Designing a nanobody against a gamma-glutamylcyclotransferase family protein

The target is a gamma-glutamylcyclotransferase family protein from Limnohabitans sp. Rim8.

Target sequence: MNYYIFIYGTLLPGLGLHPHMLGGLWVADARCHAHLYDLGEYPGMTRSMPGDPSCVTGEVYTVDESHLHRLDELEGLVPGNDEASLYLRQRITLVNPGNLLSFEVWGYFYNGSLTGCPRIHSGDYKEYLSCKFSGLRE

Starting nanobody, numbered sequentially along the chain: QVQLVESGGGLVQAGDSLRLSCAASGRTSDIFIMGWFRQAPGKERERVASIIIENDDTDYADSVKGRFTISRDNAKRTLYLQMNTLKPEDTAVYYCAALTKYNKLYWGQGTQVTVSS

Predicted structure:
Amino acid sequence: MNYYIFIYGTLLPGLGLHPHMLGGLWVADARCHAHLYDLGEYPGMTRSMPGDPSCVTGEVYTVDESHLHRLDELEGLVPGNDEASLYLRQRITLVNPGNLLSFEVWGYFYNGSLTGCPRIHSGDYKEYLSCKFSGLRE
Amino acid sequence: QVQLVESGGGLVQAGDSLRLSCAASGRTSDIFIMGWFRQAPGKERERVASIIIENDDTDYADSVKGRFTISRDNAKRTLYLQMNTLKPEDTAVYYCAALTKYNKLYWGQGTQVTVSS
């Protein structure tokens, strides 16, 4: 059985965890209705209120069930224990879903404290990293 | 760990060309973006040029567009800055920088470029 999974952070091509997507099939560039935060070494998205225009930029892949379980472990999901999980895998709402409209698309939502974590207002993690680099003054 | 070492700085006359090199060592496969920055006396450090390693996408400060070219060699361990049509206002210490795929930043020690009129 194949699953549609939205990735938006370090799993993206060119970032540190992308090798964990090997064996998956790229489907589309996409945007998800959510907020994005800088958690240090990686980002996390959180649910937004209905009507919030904020979006997170990412990519949708198909993965098989065994691959999905490996991603769950990587993201710190503890089966049966949401409170202990670093990220929760939940259904997402795509902006302009196109061909994906009839499919369940899953994403990883950060489940920890956001205290002291900067908001990434653009919702685009790779762009955010590039902008931080370009703005360096030390 | 990534280590960056600049070379190629010196004293040149306005209109001359100069090529800076930045040798990268350590976990260089972790690098996401590299770039050149410069700091003139009494000024804040500013970005000169950058390159995204995945796709070689480049970006330049307006003040150097058309005159400077960022590139890297086939081994992907050395970053270059070709500086053509140099002006006295290009006088600065030039720094190489790298940001890793894990959001960690590394700087070189800098190399002095002095452009006389």

All structures and binding effects described here are predicted by computation rather than measured in a laboratory.

1. The binder's Phe32, in CDR1, rests against the target's Leu15, Lys126 and Leu129, while Asp56, in CDR2, makes no lasting contact. Would you expect F32Y with D56G to destabilise the complex? No, the complex is likely stabilised, and this candidate becomes the baseline. Tyr32 keeps Leu15 and Leu129 and exchanges Lys126 for the target's Gly14. Gly56 stays clear, and the binder's Arg45 loses its hydrogen bond to the target's Glu138 backbone. The new ring contacts may help, but neither mutation can be credited alone.

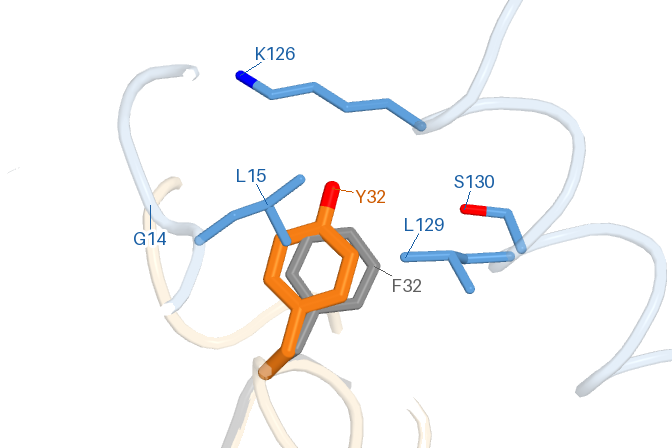
F32Y beside target Gly14, Leu15, Lys126 and Leu129, with the old side chain gray, the new one orange and the target's residues blue. Only one of the repeated predictions is pictured each time, with dashes for its possible hydrogen bonds; some don't hold up in repeat predictions, and the text doesn't count them.

2. The binder's Gly35, in CDR1, only grazes the target's Phe133. Is there any binding benefit from G35H? None: it is predicted to be a large liability, and the baseline stays. The candidate cannot be placed reliably on the target. Glycine has no side chain, so a histidine ring may occupy space that Phe133 needs.

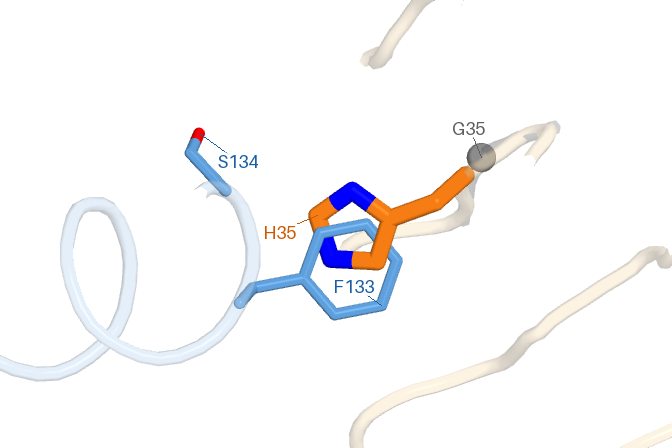
G35H, laid onto the earlier design's pose, with target Phe133 and Ser134.

3. The binder's Leu99, in CDR3, lies against Leu129 and Phe133 on a target helix. How does binding shift, if at all, with L99Y? Predicted binding shifts sharply downward, so Leu99 is kept. No trustworthy arrangement of the complex emerges. Leucine suits these nonpolar neighbours, whereas tyrosine's longer, rigid side chain may not fit between them.

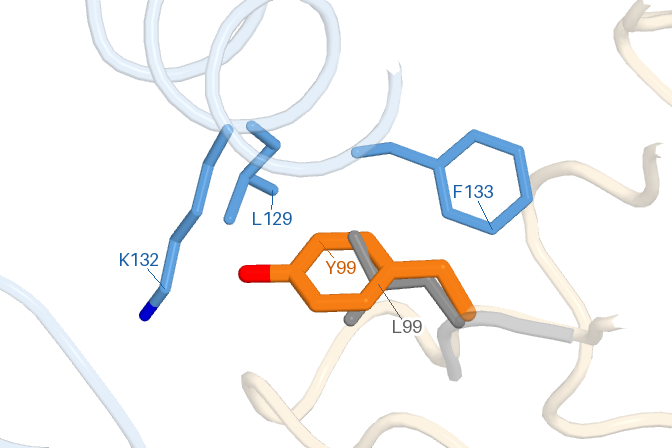
L99Y, laid onto the earlier design's pose, with target Leu129, Lys132 and Phe133.

4. The binder's Tyr102, in CDR3, sits against the target's Gly16 and hydrogen-bonds to its backbone. Which bin does Y102S belong in: stronger binder, weaker binder or no change? Weaker binder, by prediction, and the baseline stands. Ser102 only brushes the target's Gly40 and Glu41. Serine retains a hydroxyl, but is probably too small to cover the loop around Gly16 as the ring does.

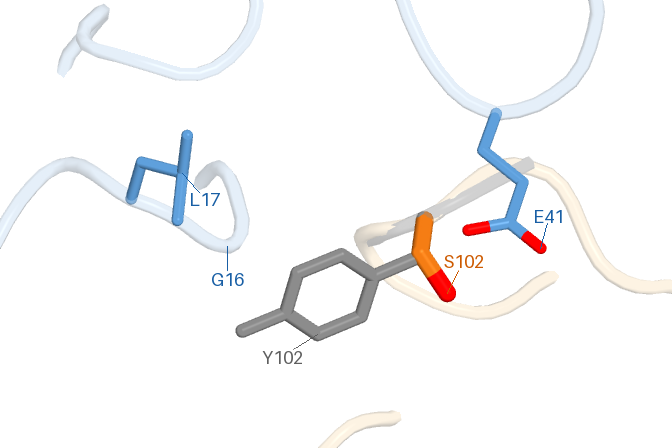
Y102S with target Gly16, Leu17 and Glu41.

5. Would you expect Y102R, which replaces the same ring beside the target's Gly16 with a long, positively charged side chain, to destabilise the complex? Yes, it is likely destabilised by a wide margin, and Tyr102 stays. Arg102 makes only glancing contact with the target's Gly16, Leu17, Gly40 and Glu41, and forms no salt bridge with that glutamate. Length and charge seem a poor substitute for a flat surface here.

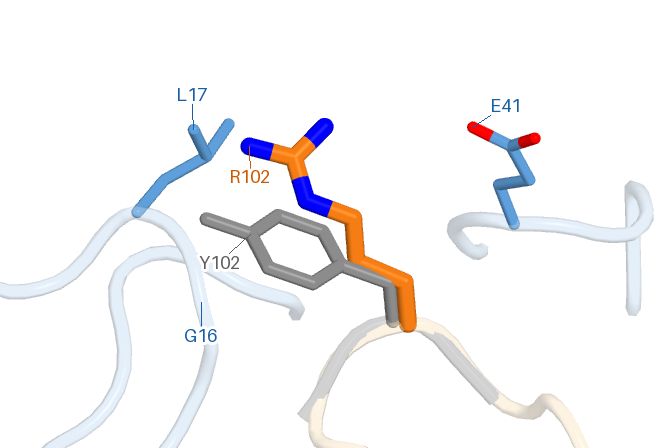
Y102R with target Gly16, Leu17 and Glu41.

6. The binder's Asn103, in CDR3, touches the target's Leu129 and hydrogen-bonds to Lys132 and the Gly40 backbone. Does N103L bring any binding benefit? No, it is a predicted liability and is dropped. Leu103 meets the target's Glu41 and Leu129, but its side chain cannot hydrogen-bond. Other binder contacts lapse too: Glu54 leaves the target's Gly14, Leu99 leaves Leu129, and Tyr102 loses its bond to Gly16. The asparagine's amide probably helps hold CDR3 in position.

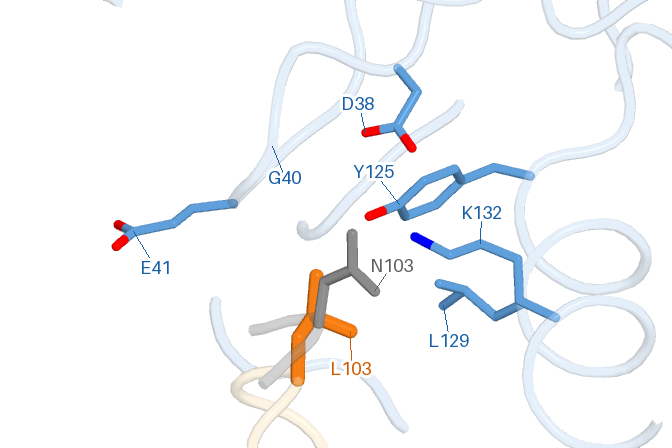
N103L with target Gly40, Glu41, Leu129 and Lys132.

7. The binder's Tyr32 spans the target's Gly14, Leu15 and Leu129. Which way, if any, does binding shift with Y32H? It shifts downward in the prediction, so tyrosine remains. His32 reaches only Leu15. The smaller, more polar ring appears unable to bridge the target's loop and the helix carrying Leu129.

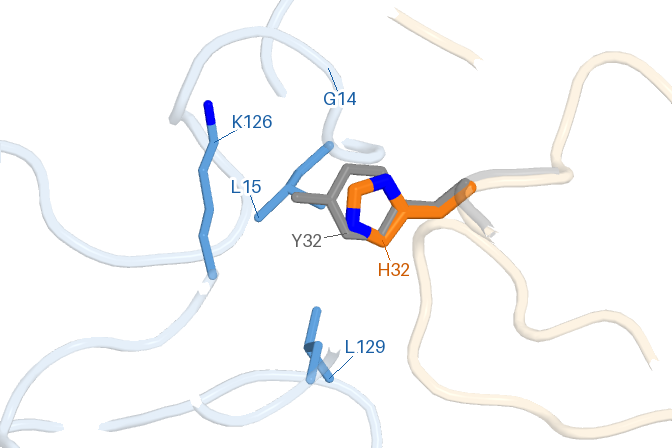
Y32H with target Gly14, Leu15, Lys126 and Leu129.

8. The binder's Ser50, in CDR2, contacts the target's Phe133, and Leu99 contacts both Phe133 and Leu129. Would you sort S50D with L99F as stronger, weaker or unchanged? Much weaker, as modelled, and neither mutation is kept. The binder's position on the target becomes uncertain. Aspartate may bury a charge against Phe133, and phenylalanine may crowd the site as tyrosine seems to, but the effects cannot be separated.

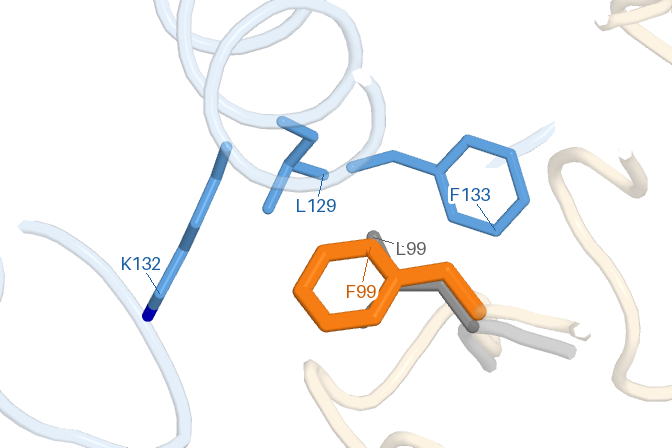
L99F with target Leu129, Lys132 and Phe133.

9. The binder's Tyr102 both touches the target's Gly16 and hydrogen-bonds to its backbone. Would you expect Y102F, which removes just the hydroxyl, to destabilise the complex? No, the complex is likely stabilised, and this candidate is the new baseline. Phe102 gives up the hydrogen bond, stays against Gly16 and adds the target's Leu17. This suggests that the ring is what matters, and that without a hydroxyl it settles better against the nonpolar leucine.

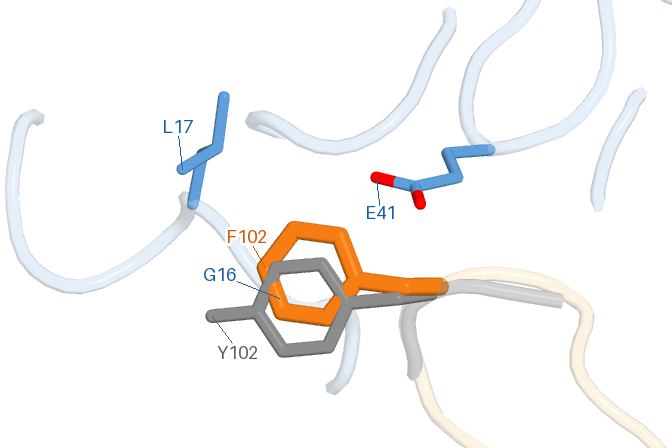
Y102F with target Gly16, Leu17 and Glu41.

10. With Phe102 in place, the binder's Leu99 still rests against the target's Leu129 and Phe133. Is there any benefit from L99Y in this setting? None: it is again a large predicted liability, and the baseline holds. The complex once more has no dependable geometry. The repeat suggests a problem of fit at position 99 that a change elsewhere in CDR3 does not relieve.

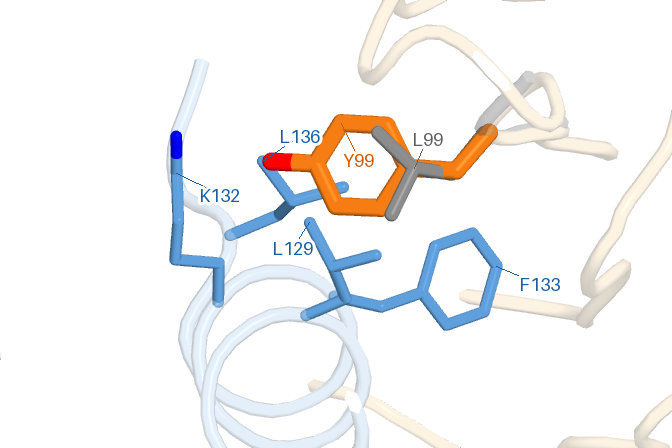
L99Y with target Leu129, Lys132, Phe133 and Leu136.

11. The binder's Tyr32 touches the target's Gly14, Leu15 and Leu129, and Phe102 touches Gly16 and Leu17. How does binding shift, if at all, with Y32F and F102N together? Computed binding falls steeply, and both mutations are discarded. Phe32 returns to the target's Leu15, Lys126 and Leu129, while Asn102 merely skims Gly16 and Glu41. The binder's Asn103 also loses its bond to the target's Lys132. Losing the ring at 102 fits the serine and arginine results, though the reversion at 32 may contribute.

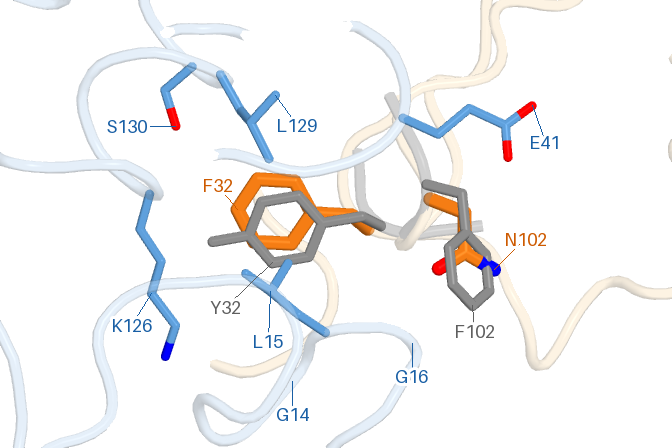
Y32F and F102N with target Gly14, Leu15, Gly16, Glu41, Lys126 and Leu129.

12. The binder's Ala98, in CDR3, makes only faint contact with the target's Phe133. Where does A98P go: stronger binder, weaker binder or no change? It is predicted to be a far weaker binder, so alanine stays. No convincing placement on the target is found. So light a contact hardly explains the result. Proline restricts the backbone and removes its amide hydrogen, which may distort the base of CDR3.

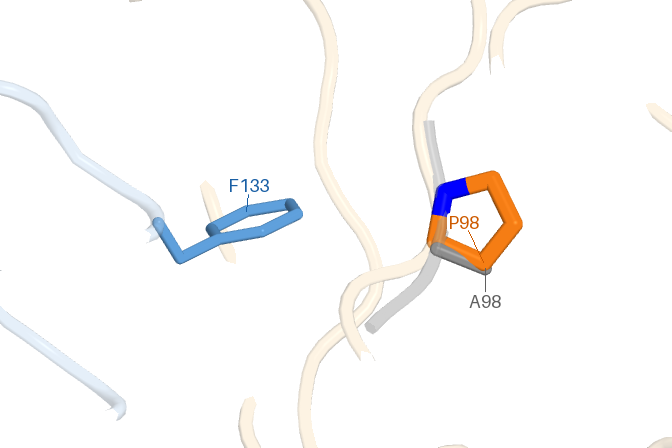
A98P, laid onto the earlier design's pose, with target Phe133.

13. The binder's Ile52, in CDR2, just reaches the target's Ser130. Would you expect I52P to destabilise the complex? No, its stability likely stays about the same, and the baseline is retained. Pro52 has no persistent contact with the target. The isoleucine probably adds little to the interface, and the backbone here appears to tolerate proline.

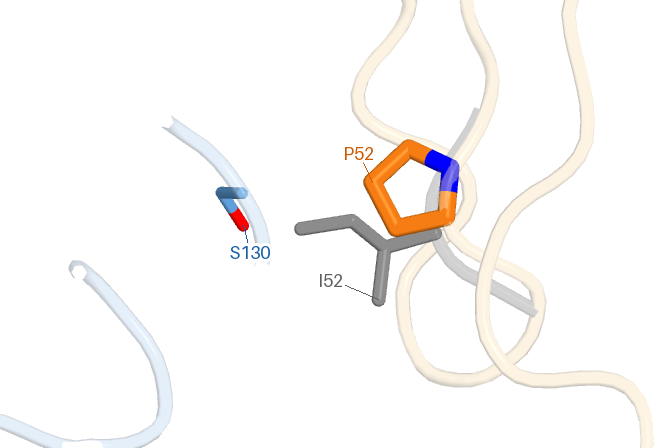
I52P with target Ser130.

14. The binder's Ile33, in CDR1, lies against the target's Ser130 and Phe133. Its Glu54, in CDR2, touches the target's Gly14 and forms a salt bridge with Lys126. Any binding benefit from I33E with E54L? None: the pair is a severe predicted liability and is not carried forward. The candidate has no reliable binding arrangement. One mutation puts a charge beside Phe133 and the other removes a charge partner for Lys126, so either or both could be responsible.

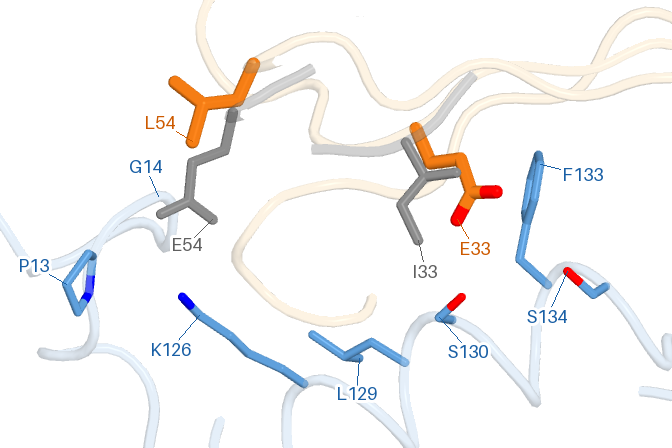
I33E and E54L with target Gly14, Lys126, Ser130 and Phe133.

15. The binder's Leu105, in CDR3, contacts the target's Phe133. What happens to binding with L105V? Predicted binding shifts upward, and this candidate becomes the baseline. Val105 sits against the target's Leu136 instead. The binder's framework Trp107 gains contact with the target's Glu138 and a hydrogen bond to its backbone, and Asn103 now touches the target's Glu41, though Ile33 slips away from Ser130. The shorter side chain, still nonpolar, may let neighbouring parts of the binder settle closer.

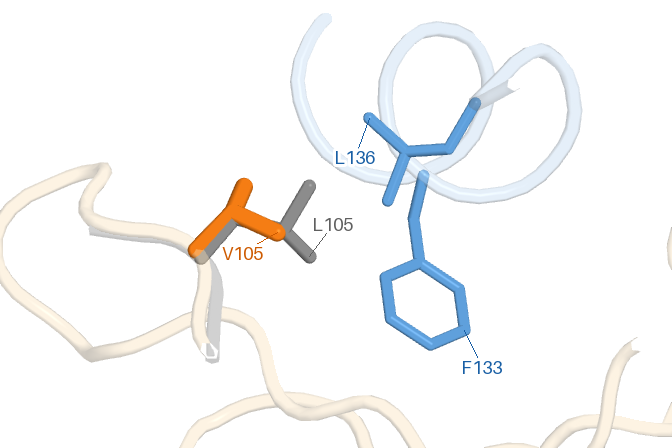
L105V with target Phe133 and Leu136.

16. The binder's Gly35 lightly brushes the target's Phe133, and Ser50 rests against the same ring. Is G35V with S50I a stronger binder, a weaker one or no different? A much weaker one in the prediction, leaving the baseline unchanged. Where it would sit on the target is unclear. Both mutations add branched bulk around Phe133 and may crowd it. That agrees with G35H, but neither mutation is tested alone here.

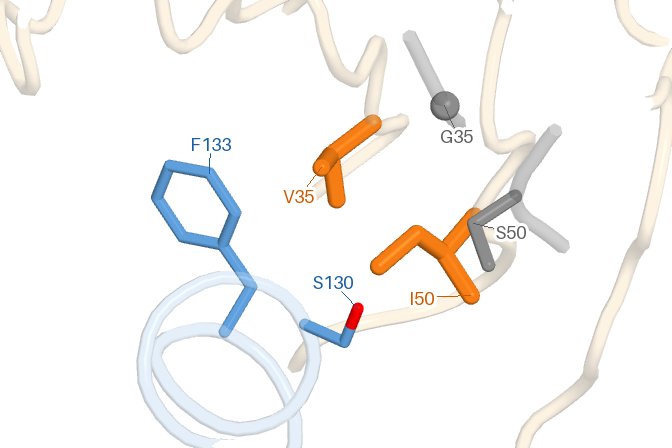
S50I and G35V with target Ser130 and Phe133.

17. The binder's Ser50 contacts the target's Phe133, while Phe102 covers Gly16 and Leu17. Would you expect S50Y with F102L to destabilise the complex? Yes, it is likely destabilised, and the baseline stays. Tyr50 still meets Phe133, so a large residue can be accommodated there. Leu102 keeps Gly16 but trades Leu17 for the target's Thr10. Losing the aromatic ring at 102 is a plausible cause, although Tyr50 may share the cost.

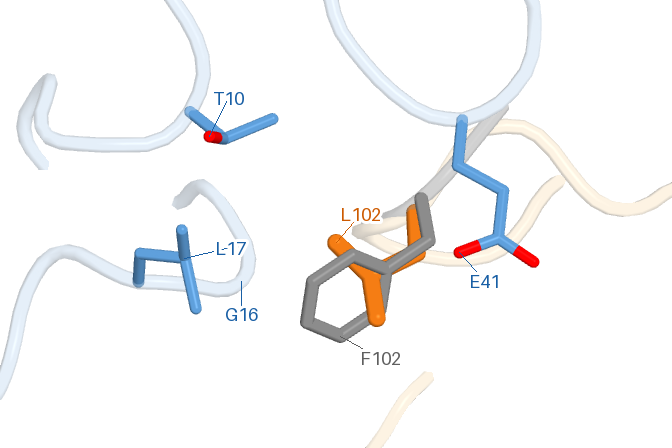
F102L with target Thr10, Gly16, Leu17 and Glu41.

The best design overall is candidate 15, which carries F32Y, D56G, Y102F and L105V. It is predicted to bind far better than the starting nanobody, with a confidently modelled interface.

Final sequence: QVQLVESGGGLVQAGDSLRLSCAASGRTSDIYIMGWFRQAPGKERERVASIIIENGDTDYADSVKGRFTISRDNAKRTLYLQMNTLKPEDTAVYYCAALTKFNKVYWGQGTQVTVSS

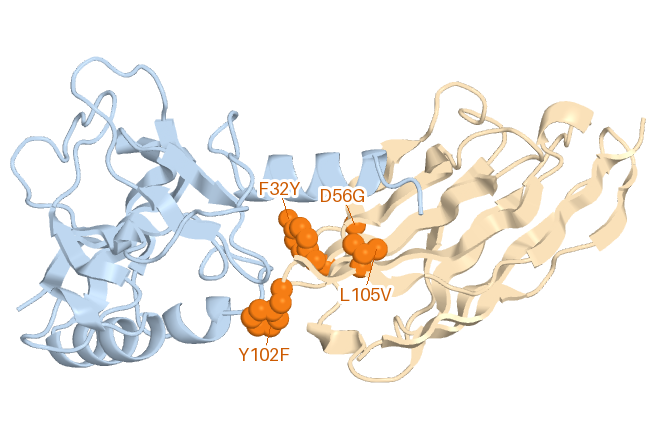
The whole final complex, with the target pale blue, the binder pale orange and the side chains that differ from the start as orange spheres.

The predictions favor a close-fitting, mostly nonpolar surround for the target's Phe133, supplied by the binder's Ile33, Phe37, Ser50, Ala97 and Leu99. They favor keeping glycine at 35, alanine at 98 and leucine at 99. Beside the target's Leu136, valine does better than leucine at binder position 105, with Phe37 and Trp107 also covering that residue.

Along the target's Gly14 to Leu17, the predictions favor large aromatic rings: tyrosine at binder position 32, which also reaches Leu129, and phenylalanine at 102, with Lys101 lying along the same loop. Position 103 suits a polar amide, and in the final model Asn103 hydrogen-bonds to the target's Asp38, Lys132 and Gly40 backbone. The framework adds further polar contacts, pairing the binder's Glu44 with the target's Arg137, Arg47 with Ser134, and Trp107 with the Glu138 backbone.

The predictions argue against added bulk at binder position 35, aromatic rings at 99, proline at 98, histidine at 32, leucine at 103, and small polar or positively charged residues at 102. Negative charges beside the target's Phe133 also look unfavorable, though they appear only in paired mutations.